Side-chain swaps in a nanobody against a DUF5666 protein

The target was a DUF5666 domain-containing protein from Pseudonocardiaceae.

Target sequence: MRKLLLLVPVVLLLSGCASEWNGEVRFKVRTIGEISSGPVVALDVDGDKPSGTLEQLTSGVTKPDQLPAGVKVGDVVVCSVRQHDANGFDGGNTETAIGPCKRA

Starting nanobody, numbered sequentially like the target: QVQLVESGGGLVQAGGSLRLSCAASGFTLSDYLAAWFRRAPGKEREFVAAISSSGRLTFYTDSVKGRFTISRDHAKNTVSLQMNSLRPEDTAVYYCATLNLDTNVQYWGQGTRVTVSA

A model of the two together, with the target as the first chain:
């Protein structure tokens, strides 16, 4: 009987590993005006902030092509969000991407 | 490592001026749209100003137009916010943010506190 083959993969949790978080987040649309290099949409988290994120997410930006057609200021959307931190030990900033989004 | 760090916050009387700076390391700001957001006590973060990656175009929320000027310095890899004619309602933590329009990736700084006393 092999009762001693239960290896604990604790070593896989070494410091400095890249981390990722993915989720869907509700945002209220706060429109930024158009700028010639590309319009930008400002978003505020609508309701409770997501938990377990690599960096606290309270607001963000995205491109208009990530929103469904006809979205206006004050509308609520649900967006895919990805956060990535290549090395949590070095104090670097978290990468965040918001979109695509759909109507709530 | 990627870092985005704000500086220049402080205490100022109403009518005064401050210049905030946002410095990037580990990436080149010239590929990014840059923006300033702020969070007033008890409120959510709100948009303040943005500047295109080229620096040719700027956009401001209505409450700061004519008082705030966003600019960028490619040689120093920085974005700045000149804040003039400050009012108590401008009191907030100010955050620098960047967005790559090709990848949709954004970075956020940790914020710098601005307090405007009456």
């Amino acid at each position: 009987m092999r009762k001693l083959l239960l290896l604990v993969p604790v070593v896989l949790l070494l410091s400095g590993c890249a981390s990722e978080w993915n989720g869907e987040v509700r945002f209220k649309v706060r429109t930024i005006g158009e700028i010639s290099s590309g319009p930008v949409v400002a978003l505020d988290v609508d309701g409770d902030k997501p938990s377990g994120t690599l960096e606290q997410l309270t607001s963000g930006v995205t491109k208009p092509d990530q929103l469904p057609a006809g979205v206006k200021v004050g509308d609520v959307v649900v967006c895919s969000v990805r956060q990535h931190d290549a090395n949590g030990f070095d104090g670097g900033n978290t990468e965040t991407a918001i979109g695509p989004c759909k109507r709530a | 490592q990627v870092q985005l760090v704000e500086s220049g916050g402080g205490l100022v009387q109403a009518g005064g001026s401050l210049r905030l700076s946002c410095a990037a390391s580990g990436f080149t700001l010239s590929d990014y749209l840059a923006a300033w957001f702020r969070r007033a006590p008890g409120k959510e973060r709100e948009f303040v100003a943005a500047i295109s990656s080229s620096g040719r175009l700027t956009f401001y929320t209505d409450s700061v137009k004519g008082r705030f000027t966003i600019s960028r310095d490619h040689a120093k890899n920085t974005v700045s916010l000149q804040m003039n004619s400050l009012r108590p309602e401008d009191t907030a933590v100010y955050y620098c943010a960047t967005l790559n329009l090709d990848t949709n990736v954004q970075y956020w700084g940790q914020g710098t506190r601005v307090t405007v006393s009456a």

Every structure and binding outcome here was computed rather than measured.

1. The N104G swap removed a binder side chain in CDR3, where Asn104 lay against target Lys63 and hydrogen-bonded to target Thr62 and the Ile98 backbone. In predicted binding, it made the binder far inferior to the reference (the best design so far, here the starting nanobody). No reliable pose emerged, perhaps because glycine gave up those bonds and loosened the loop.

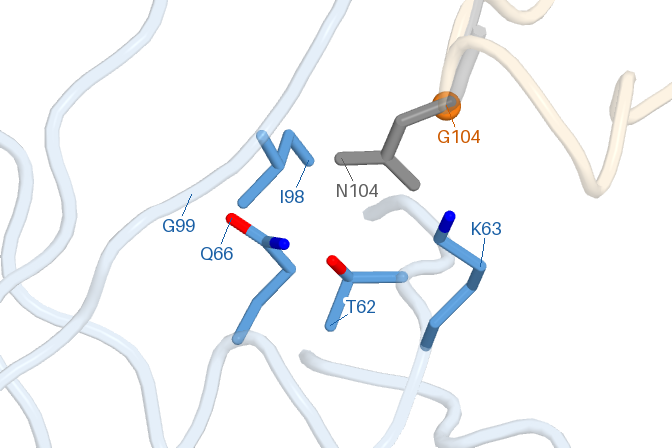
N104G near target Thr62, Lys63 and Ile98, with the old side chain gray, the new residue orange and the target blue. Here and below, any dashes link polar atoms that lie close in one sampled model; the text goes by what most predictions agree on, which may be fewer bonds.

2. Q106I and Y107R came together in CDR3. Binder Gln106 touched target Val61 and Thr96 and hydrogen-bonded to their backbones, while binder Tyr107 rested on target Thr94 and Glu95, hydrogen-bonding to the latter. Next to the reference, this variant was predicted to bind far worse. Its placement was uncertain, and the pair alone could not show which swap was responsible.

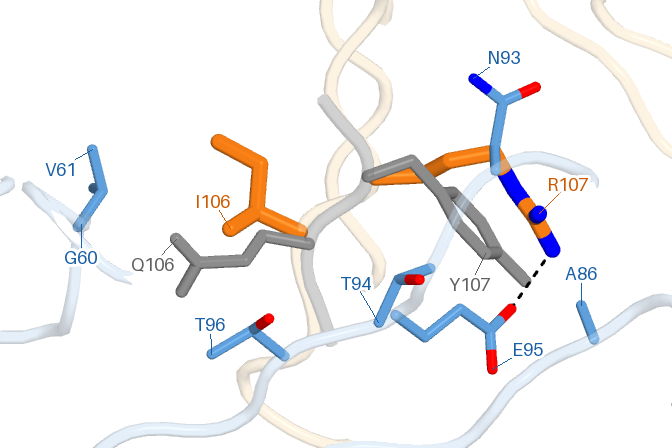
Q106I and Y107R beside target Val61, Thr94, Glu95 and Thr96.

3. N104T put threonine where the binder's asparagine met target Thr62, Lys63 and Ile98. The swap destabilized the modelled complex. Thr104 touched target Lys63 and Gln66 but made none of the former hydrogen bonds, suggesting that its hydroxyl could not stand in for the longer amide.

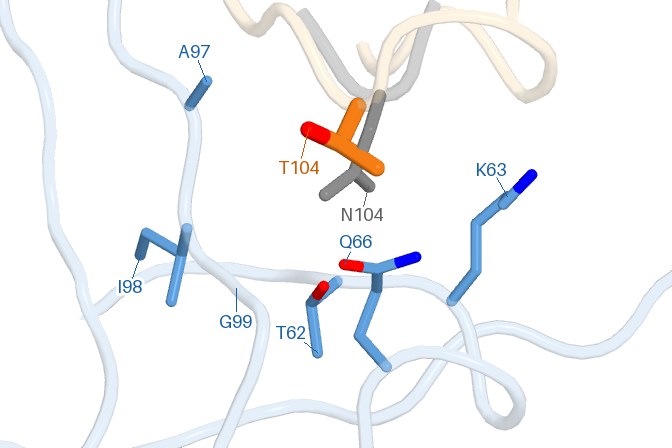
N104T among target Thr62, Lys63, Gln66 and Ile98.

4. Y107E replaced the binder ring lying on target Thr94 and Glu95 with an acid. For binding, the variant was expected to be inferior to the reference. It had no dependable pose, but lost ring packing and repulsion from target Glu95 were plausible causes.

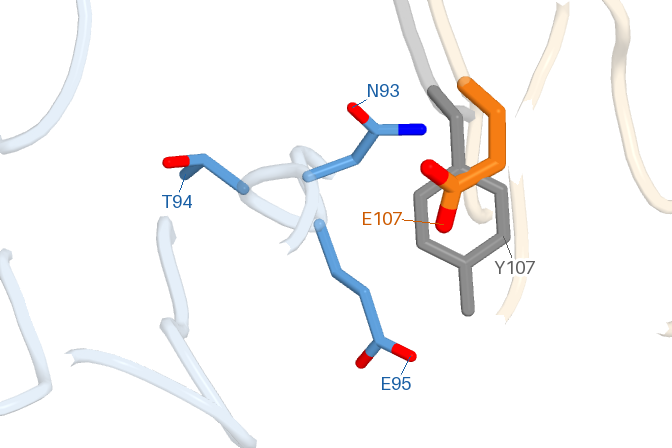
Y107E next to target Asn93, Thr94 and Glu95.

5. Q106I, now alone, changed the binder glutamine that met target Val61 and Thr96. Compared with the reference, predicted binding was far worse, and the binder could not be placed reliably. Isoleucine lacks an amide, so the side-chain hydrogen bond to the target's Val61 backbone was a likely casualty.

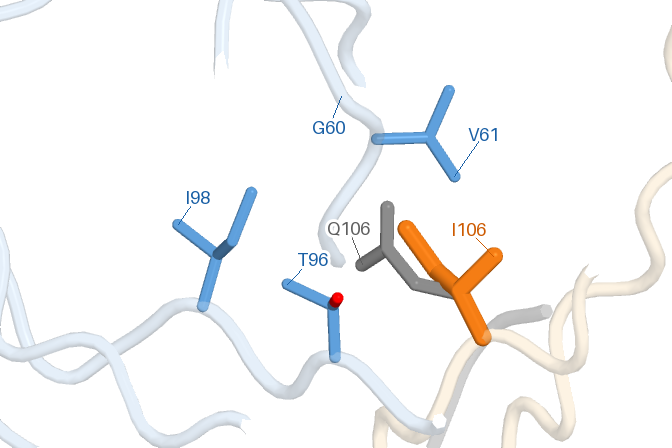
Q106I near target Gly60, Val61, Thr96 and Ile98.

6. Q106N kept the binder's amide facing target Val61 and Thr96, on a side chain one carbon shorter. The computed outcome was a greatly destabilized complex, with no trustworthy pose. Reaching the target backbone apparently required glutamine's length as well as its chemistry.

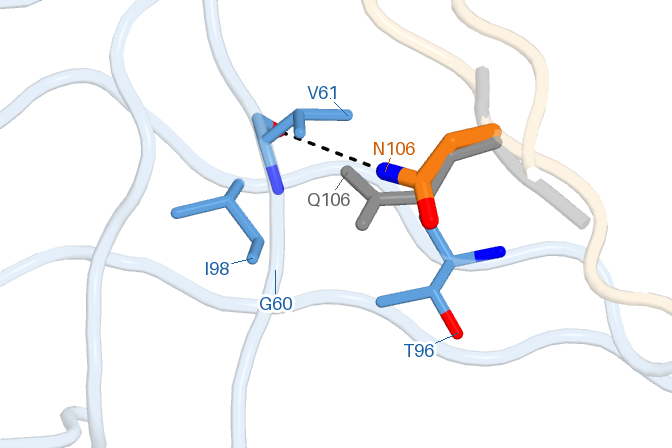
Q106N beside target Val61 and Thr96.

7. N104V set a branched, nonpolar residue at the binder position contacting target Thr62, Lys63 and Ile98. In modelled binding, this made the binder far inferior to the reference. No pose was convincing. Valine resembles threonine in shape but lacks its hydroxyl, so the larger loss hinted that this site favored polarity.

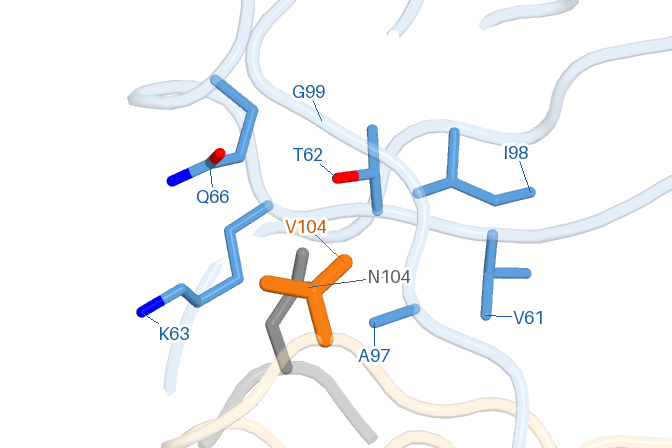
N104V laid onto the earlier design's pose, near target Thr62, Lys63 and Ile98.

8. V105T introduced a hydroxyl in CDR3, where binder Val105 leaned on target Glu95. Next to the reference, the variant was predicted to bind better, and it became the new reference. Thr105 kept the contact, binder Arg45 gained a hydrogen bond to target Ser59, and binder Tyr107 reached target Asn93. A polar residue of similar shape probably suited the acidic neighbor.

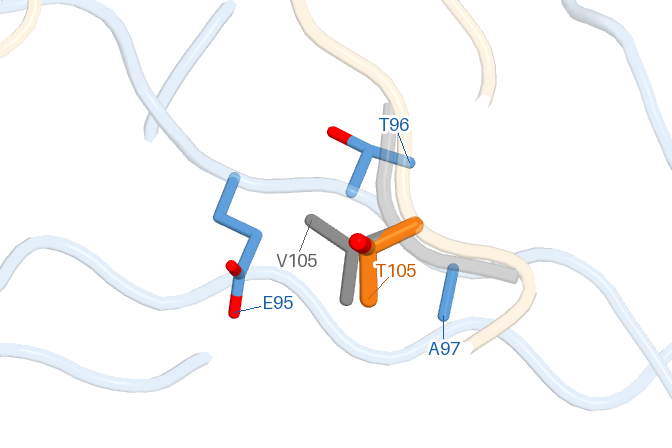
V105T alongside target Glu95, Thr96 and Ala97.

9. L99T altered the CDR3 leucine that sat against target Val40 and Val61. The swap strongly destabilized the predicted complex and left its arrangement unresolved. Threonine, shorter and more polar, presumably covered these hydrophobic valines poorly.

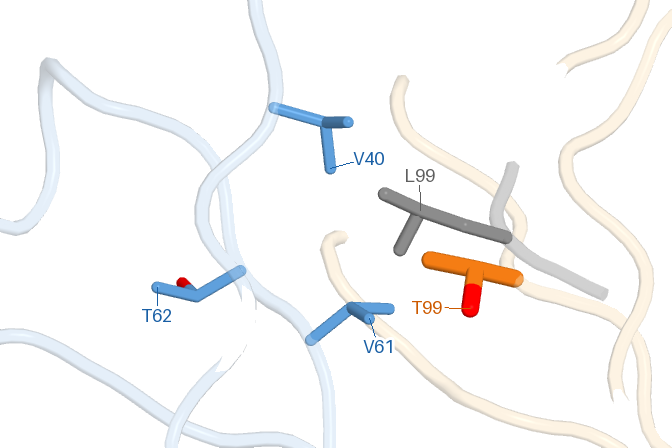
L99T near target Val40, Val61 and Thr62.

10. F59V and Q106V changed binder Phe59, in CDR2 against target Glu34 and Ile35, and binder Gln106, against target Val61 and Thr96. In expected binding, the pair left the binder far inferior to the reference. No reliable pose remained. Earlier variants made the lost glutamine a suspect, although neither swap was isolated.

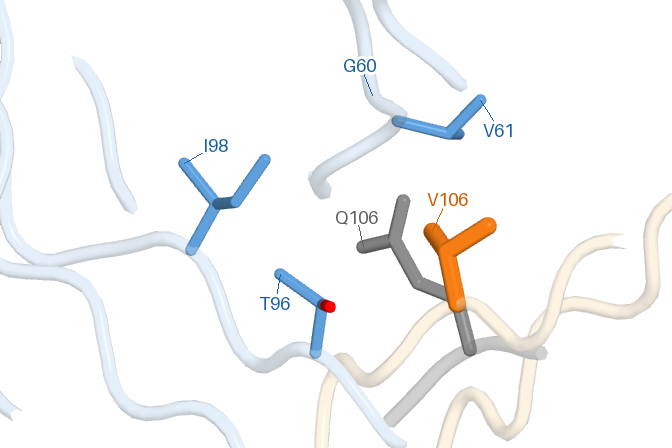
Q106V with target Gly60, Val61, Thr96 and Ile98.

11. D102W put a large aromatic group in CDR3, where binder Asp102 only grazed target Lys63. The variant was predicted to bind about as well as the reference and was not kept. Trp102 likewise just brushed that lysine, while binder Phe47 gained contact with target Ile32. Position 102 seemed too peripheral to matter much.

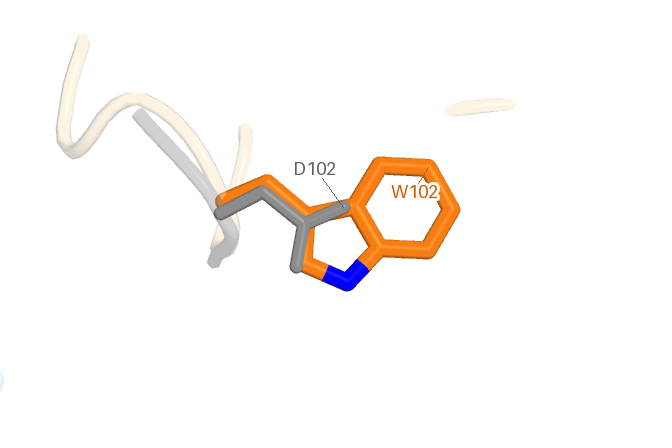
D102W, with no target residue close enough to be drawn.

12. A34G and L101E were combined. Binder Ala34, in CDR1, had no lasting target contact, and binder Leu101, in CDR3, hydrogen-bonded through its backbone to target Lys63. The swaps stabilized the modelled complex, and both joined V105T in the reference. Gly34 stayed out of contact, Glu101 retained the backbone bond, and binder Phe47 picked up target Ile32. An acid near the lysine may have helped, but neither swap could be credited separately.

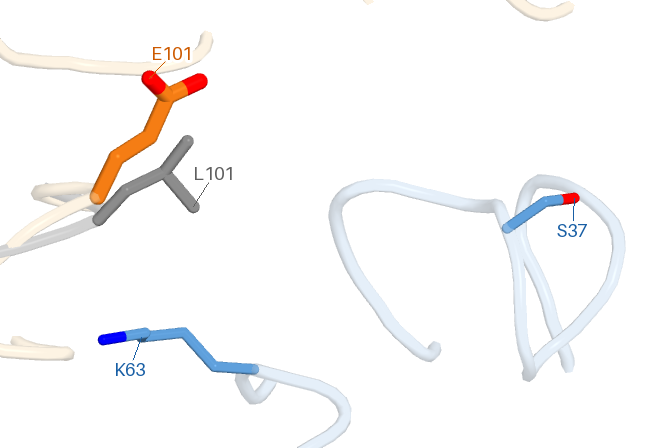
L101E near target Ser37 and Lys63.

13. T105K placed a positive charge where binder Thr105 touched target Glu95. In predicted affinity, the variant was inferior to the reference. Lys105 nevertheless kept that contact and formed a salt bridge to the glutamate, and binder Gln1 gained contact with target Gly92. The contacts did not explain the loss, though desolvating and immobilizing a lysine can cost more than a salt bridge returns.

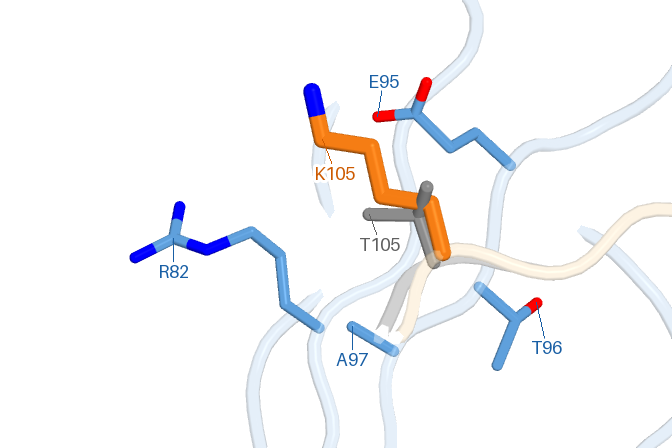
T105K beside target Arg82, Glu95, Thr96 and Ala97.

14. F59H and N104T changed binder Phe59, then against target Ile32 and Pro39, and binder Asn104, hydrogen-bonded to target Thr62, Lys63 and Ile98. Relative to the reference, computed binding was far worse. His59 touched target Ile35, and Thr104 met target Lys63 and Gln66 without hydrogen bonds. Binder Glu44 also lost its salt bridge to target Lys49. N104T alone had cost less in the starting nanobody, so histidine may have added to the damage.

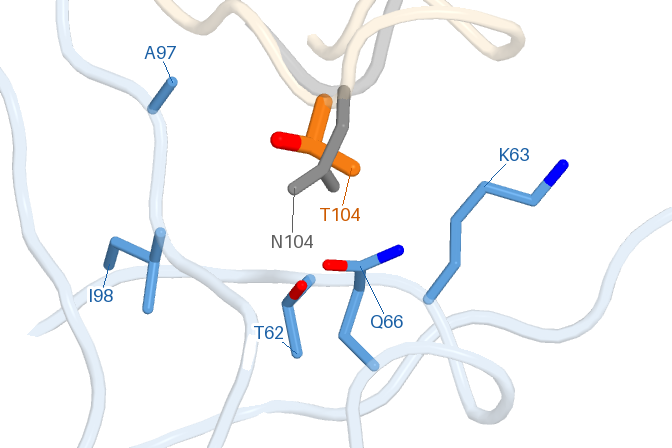
N104T near target Thr62, Lys63, Gln66 and Ile98.

15. L57S shrank a CDR2 residue that had no persistent target contact in the reference. It left the predicted stability of the complex essentially unchanged and was not carried forward. Ser57 made no lasting contact either, which probably explained the tolerance. Elsewhere, binder Phe47 traded target Ile32 for Thr31 and Ala42, and binder Leu99 lost target Val40.

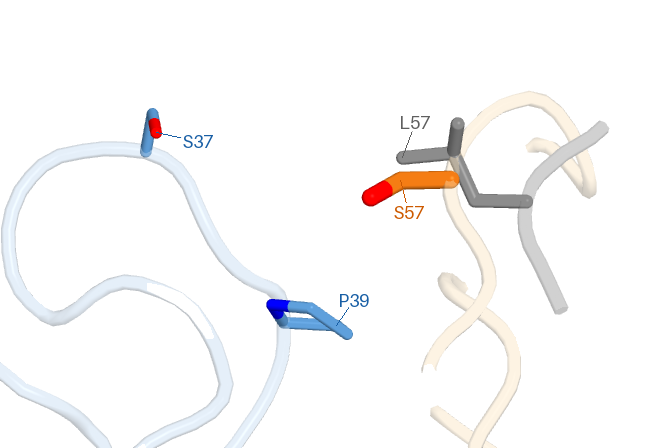
L57S near target Ser37 and Pro39.

16. Q106L exchanged the binder glutamine at target Val61 and Thr96 for a nonpolar residue of similar size. In modelled binding, the variant was far inferior to the reference and lacked a credible pose. Bulk apparently could not replace a well-placed amide.

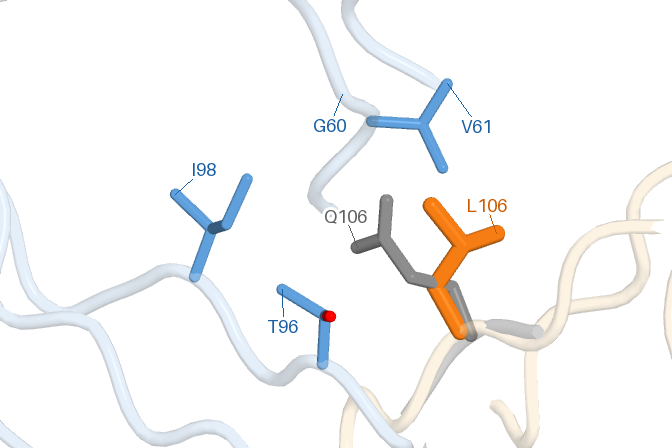
Q106L next to target Val61, Thr96 and Ile98.

17. L33V and L99R changed binder Leu33, in CDR1 against target Pro39 and Val40, and binder Leu99, against target Val40 and Val61. Beside the reference, this variant was expected to bind far worse. Its placement was unresolved. Burying arginine against valines was a plausible penalty, but the shorter Val33 could have contributed.

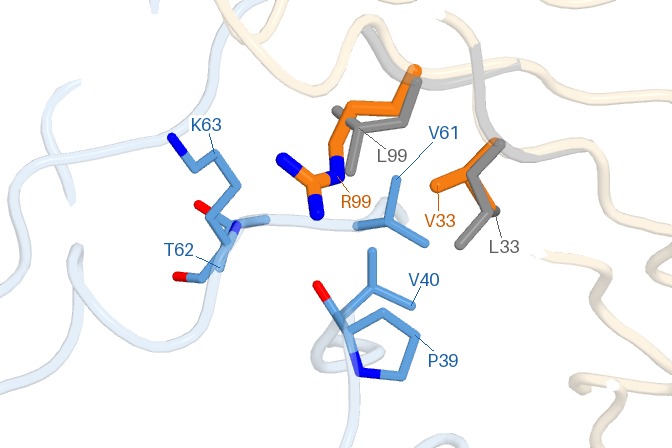
L99R and L33V laid onto the earlier design's pose, near target Pro39, Val40 and Val61.

18. T58P introduced proline into CDR2, where binder Thr58 had no consistent target contact. The swap stabilized the computed complex and entered the reference. Pro58 only skimmed target Glu34 and Ile35, but other contacts shifted: binder Leu33 moved from target Pro39 to Ile35, and binder Phe47 from target Ile32 to Thr31. Proline restricts the backbone, so it may have acted through loop shape.

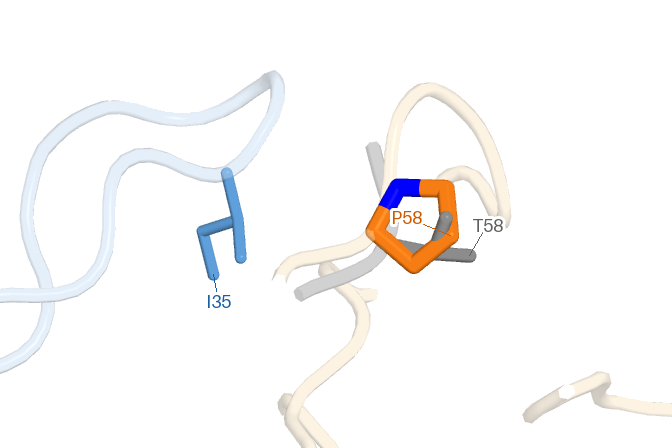
T58P beside target Ile35.

19. F59Y added a hydroxyl to the binder ring that now lay on target Thr31 and Gly33. In predicted binding, it made the binder far inferior to the reference. Tyr59 scarcely reached target Ile32 and Ile35, and binder Leu33, Arg45 and Ser52 lost contacts with target Ile35, Ser59 and Ser37, respectively. The hydroxyl may not have fitted, displacing the ring and unsettling the wider interface.

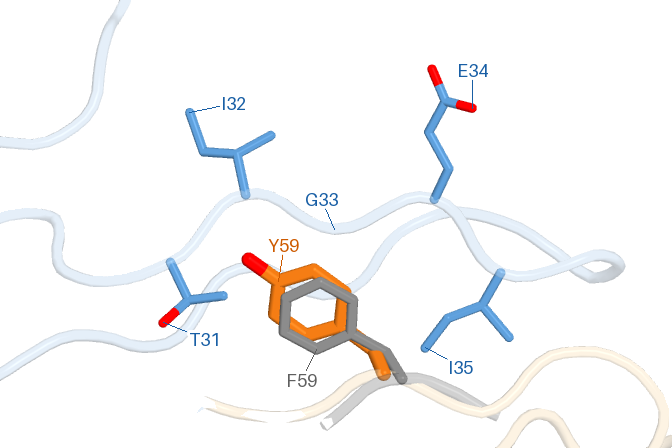
F59Y along target Thr31, Ile32, Gly33 and Ile35.

The best design overall was variant 18, which carried A34G, T58P, L101E and V105T. It had a confidently modelled interface and was predicted to bind far better than the starting nanobody.

Final sequence: QVQLVESGGGLVQAGGSLRLSCAASGFTLSDYLGAWFRRAPGKEREFVAAISSSGRLPFYTDSVKGRFTISRDHAKNTVSLQMNSLRPEDTAVYYCATLNEDTNTQYWGQGTRVTVSA

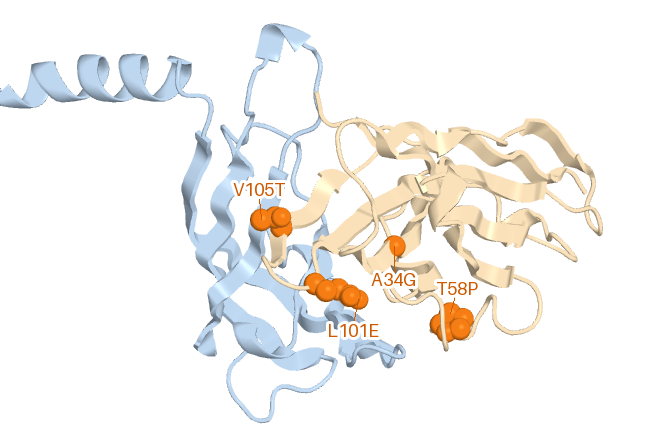
The whole final complex, with the target pale blue, the binder pale orange and the side chains that differ from the start as orange spheres.

The predictions favored a binder whose CDR3 hydrogen-bonded to the target strands around Val61 and Thr96. Binder Asn104 and Gln106 appeared central, each presenting an amide at a suitable reach, and every replacement tried fared worse. Around them, the models preferred the binder's hydrophobic Leu99 against target Val61, and its small, polar Thr105 and aromatic Tyr107 against target Glu95.

In CDR2, the predictions favored a rigid Pro58 followed by an unsubstituted Phe59 ring on target Thr31 and Gly33. That loop also hydrogen-bonded to target Ser36 in the final model. Binder Gly34 and Glu101 were supported only as a pair, while positions 57 and 102 each tolerated the swap tried.

The predictions argued against shortening or removing the binder's amides at 104 and 106, placing polar residues at 99, adding a hydroxyl at 59, and putting lysine at 105 or glutamate at 107.